Student: The target is a bacterial DUF1292 domain-containing protein: MPYRFEREARTPYSEVFIIEDEEGNEVGRVDIHFTPSVTYATLCVQDGMDEEAVQDLISQIDERLVMTTDPYREDFVVTVWKGREAGVYSDEDEETEEELDFEDTDNGHRR
The starting design is an 88-residue minibinder: SEMTREQAMKIVEKLQEAVEEIEDEEIKSELQEYADEIEDIIESGEDLSEEILSIVEKMKERAPEIADFGLRFKVLSKARQLAAYAEQ

Predicted complex (target, then binder):
Amino acid sequence: MPYRFEREARTPYSEVFIIEDEEGNEVGRVDIHFTPSVTYATLCVQDGMDEEAVQDLISQIDERLVMTTDPYREDFVVTVWKGREAGVYSDEDEETEEELDFEDTDNGHRR
Amino acid sequence: SEMTREQAMKIVEKLQEAVEEIEDEEIKSELQEYADEIEDIIESGEDLSEEILSIVEKMKERAPEIADFGLRFKVLSKARQLAAYAEQ
């Protein structure tokens, strides 16, 4: 089955993708680092993904995301972790205590 | 820029090394033949890109029968690099 890859982040030498199955369920993520000779990937997938599915996913990552970017890599090293995301944390304040509260005389032109 | 013939030959050598470690003799023998065919084409210097791609597809079809995950990964990875060489 073809997985869907949603890019979350990109630098000149790295990319981060969220991985979804055909039904739109998030099944994992991959962080890819391109170096002069080796492409390193950290692949995190759900516990329930069997070995054949992991191998298929790795093949799709290499074919669709890695070889399209650096087909001359000498090696592709994948470290696989199984589990679930424990949390996502950010230091940006979601509360708007500025006078940009959310009374609705205006449309929240805050910020 | 482009993958050189020398680089492609090194990839074939690594592929042959991985295939040699396969325990199932039938799968090993078949993949050895495919890798040797790719090697011969590359050594010839002829532009036989479609033939290399055809052989790579045959390797991909057999790869799921490789029991060892690591060897299967290596065979598939090297096959993809050879396909990229053929397509350049």
How does it sit?

Tutor: Mostly on its fourth helix. Binder F69 lies against target E51, V54, Q55 and I58, and binder F73 against target I58, F76 and V78. Binder R80 forms a salt bridge with target D62, while binder K78 and Q81 hydrogen bond to a target loop's backbone. All structures and outcomes here are predictions, with no affinity measurements behind them. Each variant is compared with the template, the best design so far.

Student: Is E2K expected to raise or lower affinity?

Tutor: It is expected to raise it, and becomes the template. Binder residue 2 only grazes target Y72 before and after, and contacts shift around binder F69 and R72 without clearly explaining the gain. Replacing a negative charge with a positive one may suit this acidic target.

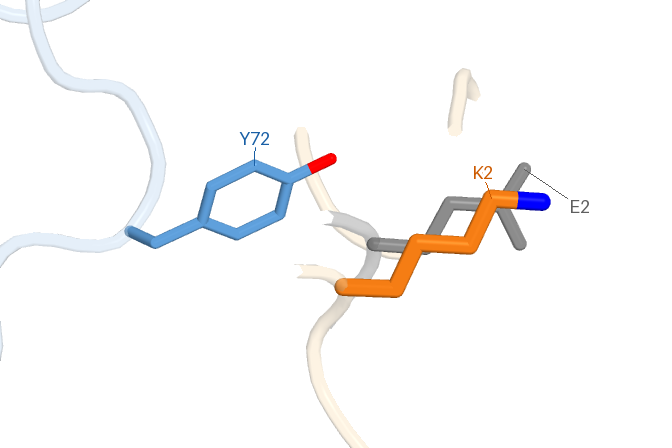
E2K beside target Y72, with the old side chain gray, the new one orange and target residues blue. Each close-up shows one of several predicted models, with close polar atoms joined by dashes; some don't hold up in repeat predictions, and the text doesn't count them.

Student: How does K60E/F69Q compare with the template?

Tutor: It falls far short in predicted affinity, with no reliable pose. Binder K60 forms a salt bridge with target E63, which glutamate would probably repel, and glutamine replaces the ring lying on the target helix. Either mutation could be responsible.

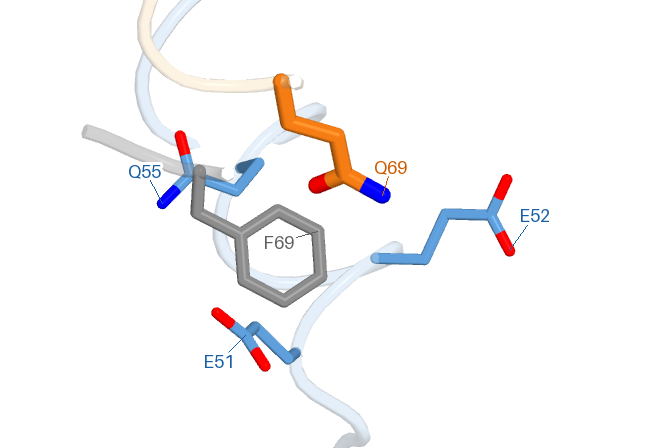
F69Q with target E51, E52 and Q55.

Student: Does R72W/F73H improve the fit?

Tutor: Yes, predicted binding improves, and both mutations stay. Binder position 72 trades a salt bridge with target E52 for tryptophan packing against E52 and Q55. Binder H73 gives up phenylalanine's contacts with target I58 and V78, but still touches target F76 and hydrogen bonds to its backbone. An exposed strand backbone plausibly welcomes a polar ring, though the two mutations can't be credited separately.

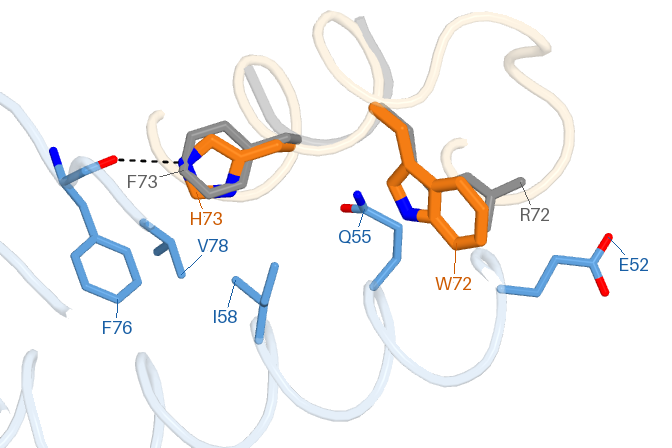
R72W/F73H with target E52, Q55, I58, F76 and V78.

Student: Would ordering S1W/F69K give me a better binder?

Tutor: No, a far worse one is predicted, and its placement is uncertain. Binder S1 bonds to target Y72 through backbone, which tryptophan could in principle also do. That makes losing the F69 ring a suspect, but the mutations aren't separated.

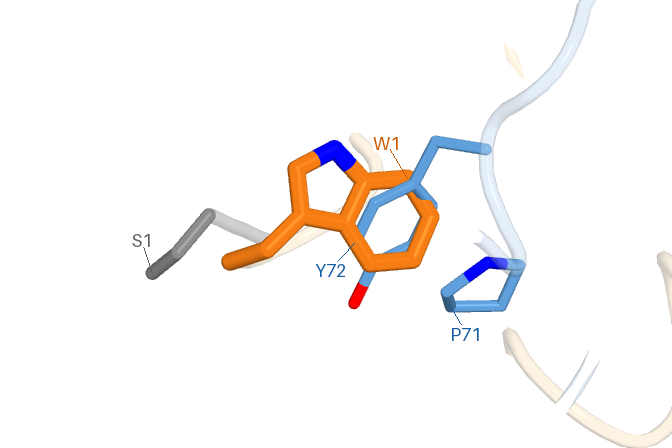
S1W laid onto the template's pose, near target P71 and Y72.

Student: I need at least the template's affinity. Does L76S clear that bar?

Tutor: Yes, it is predicted to surpass it, and is carried forward. Binder L76 only brushes target S59, and serine makes no lasting contact. However, binder F69 now reaches target V54 and I58, and binder W72 also reaches I58. The smaller side chain may let these rings settle onto hydrophobic surface.

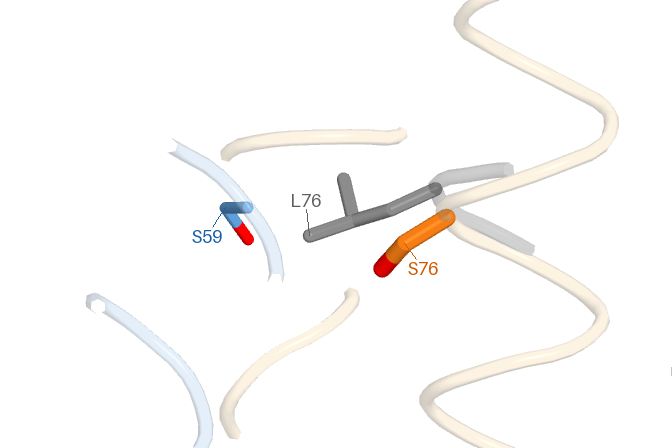
L76S near target S59.

Student: Should K78Y strengthen or weaken binding?

Tutor: It is expected to weaken it greatly, leaving no dependable pose. Binder K78 donates a hydrogen bond to the backbone of target E74. A rigid, neutral tyrosine probably can't stand in for a flexible, positive side chain beside this acidic loop.

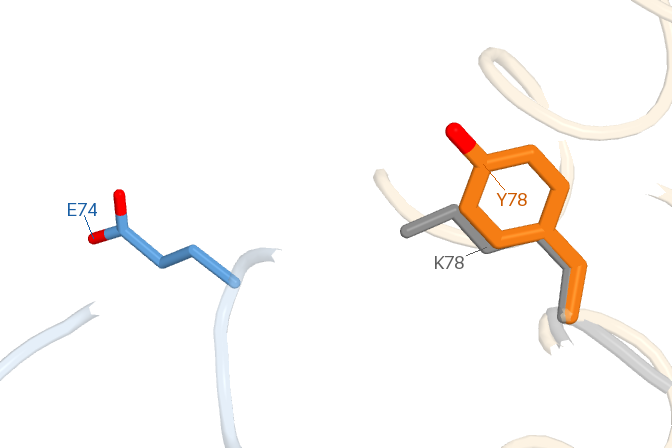
K78Y laid onto the template's pose, beside target E74.

Student: Where does F69W stand against the template?

Tutor: Far below it in predicted affinity. Tryptophan keeps the contacts with target E51, V54 and Q55 but loses I58. The larger ring may not seat as deeply as phenylalanine.

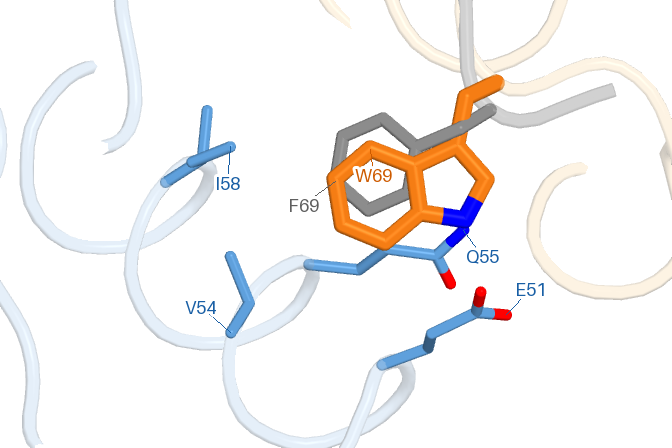
F69W with target E51, V54, Q55 and I58.

Student: Does M3V/F69Y make the surfaces more complementary?

Tutor: No, modelled binding worsens. Binder V3 touches target Y72 just as methionine does. Binder Y69, though, leaves target V54 and I58 for E52, and binder W72 loses I58 too. This suggests poorer hydrophobic packing, although the pair alone can't assign blame.

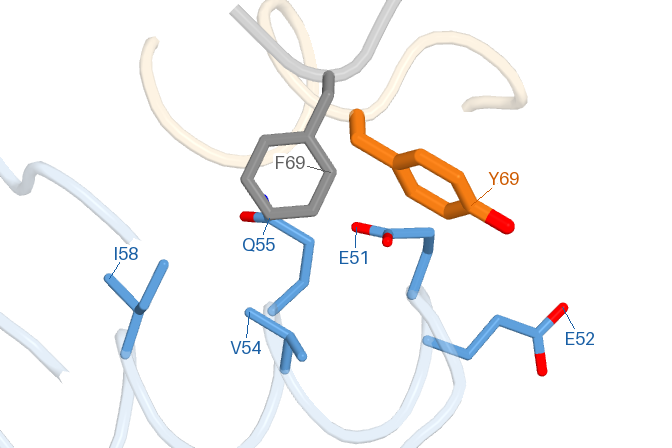
F69Y with target E51, E52, V54, Q55 and I58.

Student: Would K2R/F69L be a better binder to order?

Tutor: No, it is predicted to be much worse. Binder R2 loses lysine's faint contact with target Y72. Binder L69 keeps target E51 and Q55 but misses V54 and I58. Hydrophobicity without the ring's reach may be insufficient, though K2R could contribute.

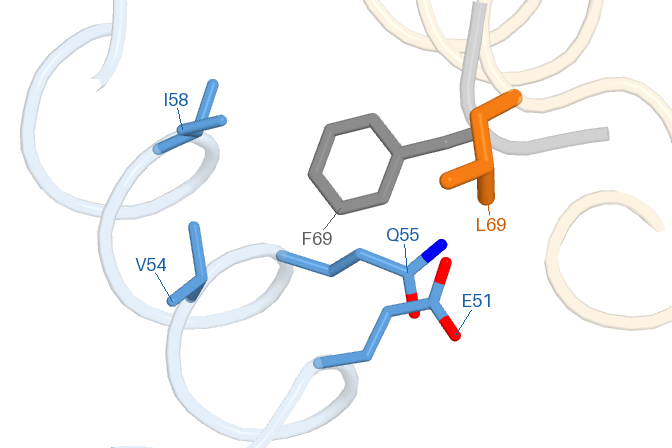
F69L with target E51, V54, Q55 and I58.

Student: Does F69Y alone at least match the template?

Tutor: No, its predicted binding falls short. Tyrosine again swaps target V54 and I58 for E52, and binder W72 again loses I58, so these shifts don't require M3V. The added hydroxyl probably fits poorly against the nonpolar patch.

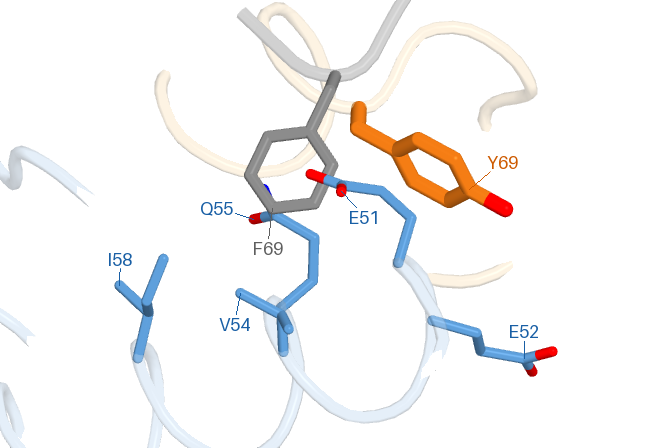
F69Y among target E51, E52, V54, Q55 and I58.

Student: What is H73V expected to do to affinity?

Tutor: Reduce it sharply, with no convincing pose remaining. Binder H73 both rests on target F76 and bonds to its backbone. Valine is shorter and its side chain can't hydrogen bond, so it probably does neither job.

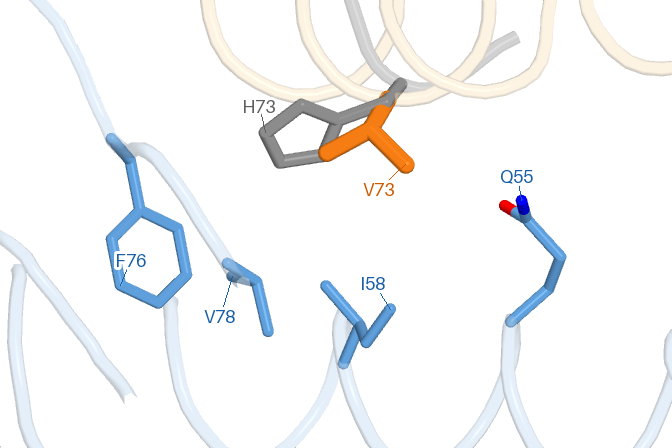
H73V with target Q55, I58, F76 and V78.

Student: How does R80L/Q81M measure up?

Tutor: Its predicted binding is far weaker, and no pose is trustworthy. Binder R80 pairs with target D62, while binder Q81 lies against target M67 and R73 and bonds to the backbone of P71 and R73. Two nonpolar side chains would give up those polar links, though either loss might be enough.

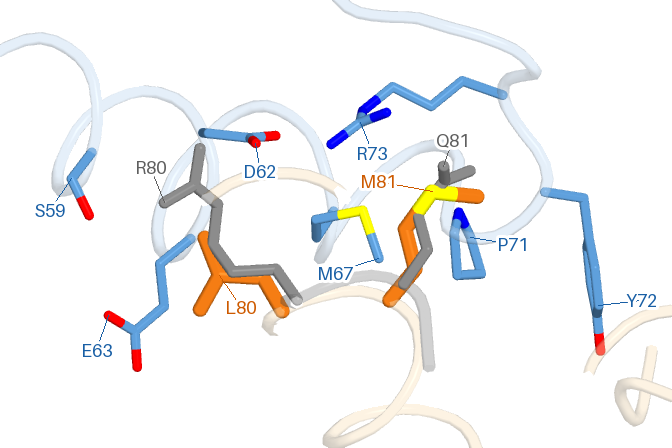
R80L/Q81M with target S59, D62, E63, M67 and P71 to R73.

Student: Does M3I/A83G improve the interface?

Tutor: Yes, computed binding improves, and this becomes the template. Binder I3 keeps methionine's contact with target Y72 and adds P71, so a branched hydrophobic side chain may fit against these two rings. Binder position 83 has no persistent contact either way, and binder R80 gains a hydrogen bond to target S59. Neither mutation is isolated.

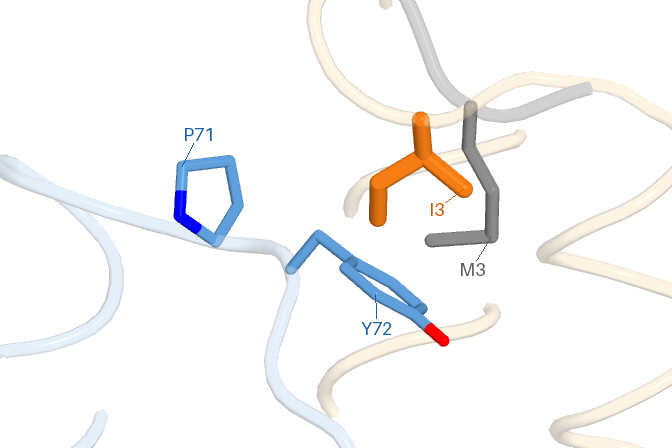
M3I with target P71 and Y72.

Student: Would I get a better binder by ordering F69R/R80M?

Tutor: No, the prediction is far worse, without a settled pose. Arginine puts a charge where binder F69 meets target V54 and I58. Methionine can't reproduce binder R80's bonds to target S59 and D62. Both are plausible causes.

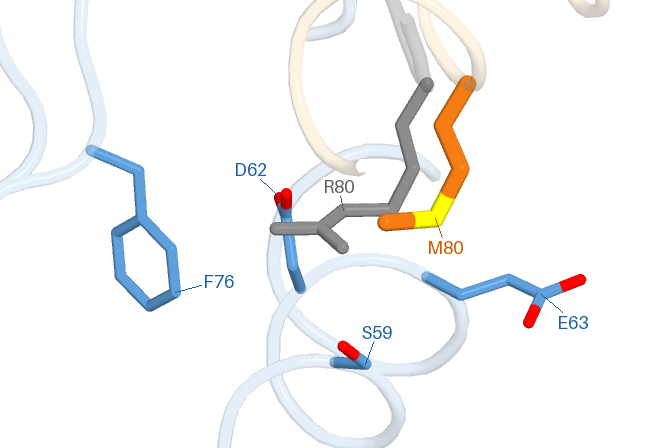
R80M with target S59, D62, E63 and F76.

Student: Is K78L/R80K at least as good as the template?

Tutor: No, it falls far short in the prediction and can't be placed reliably. Leucine can't make binder K78's hydrogen bond to the target E74 backbone. Lysine keeps binder R80's charge but may not span target S59 and D62 as arginine does. The pairing leaves lysine's own effect unknown.

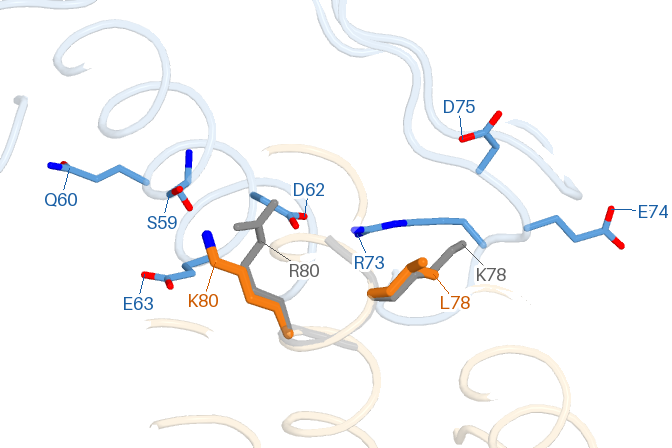
K78L/R80K laid onto the template's pose, near target S59, D62, E63 and R73 to D75.

Student: Is K78R/R80H likely to enhance or reduce affinity?

Tutor: It is expected to enhance it, and both mutations are kept. Binder R78 preserves the bond to the target E74 backbone. Binder H80 replaces the salt bridge to target D62 with a hydrogen bond and packs against S59, D62, E63 and M67. Binder A84 also reaches that methionine. Removing arginine's positive charge from beside target R73 may help, although the credit belongs to the pair.

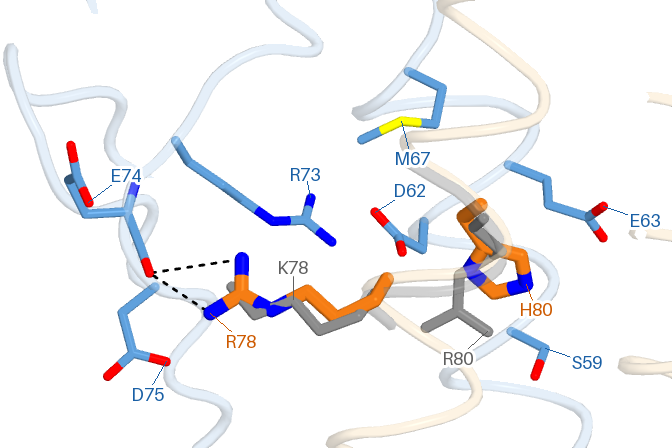
K78R/R80H with target S59, D62, E63, M67 and R73 to D75.

Student: How does I11T/H80Y compare?

Tutor: Its predicted affinity is far lower. Binder I11 rests on target Y72, a contact threonine loses. Binder Y80 touches the same target residues as histidine but lacks the hydrogen bond to D62. Either loss may matter, and a new bond from binder Q81 to target R73 evidently doesn't compensate.

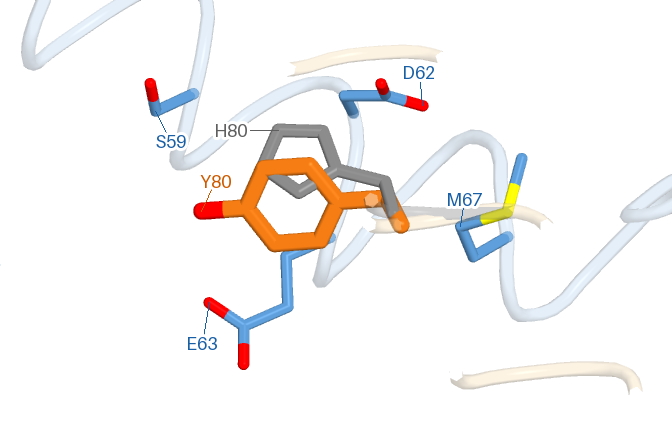
H80Y with target S59, D62, E63 and M67.

Student: Which design is best overall?

Tutor: The one carrying E2K/M3I/R72W/F73H/L76S/K78R/R80H/A83G. It is predicted to bind far better than the starting design, with a confidently modelled interface.
Its sequence is: SKITREQAMKIVEKLQEAVEEIEDEEIKSELQEYADEIEDIIESGEDLSEEILSIVEKMKERAPEIADFGLWHKVSSRAHQLGAYAEQ

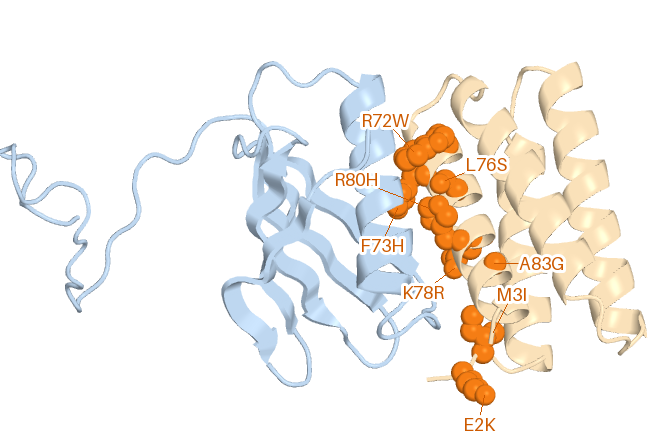
The final complex, with the target pale blue, the binder pale orange and side chains that differ from the start as orange spheres.

Student: What does this target want from a binder?

Tutor: The predictions favor phenylalanine at binder position 69, reaching target V54 and I58, with W72 beside it and a small residue at 76. They favor histidine at binder 73, bonding to the target F76 backbone, and lysine or arginine at 78 for the target E74 backbone.

Binder position 80 does best with a side chain that bonds to target D62, with histidine, alongside R78, ahead of arginine. Binder Q81 holds the target loop's backbone, I3 and I11 cover target Y72, and K60 pairs with target E63. Lysine is preferred to glutamate at binder position 2.

The predictions argue against replacing binder F69, even with another aromatic residue, and against valine at 73 or tyrosine at 78. They also disfavor nonpolar residues at binder 78, 80 and 81, though that evidence comes only from paired mutations.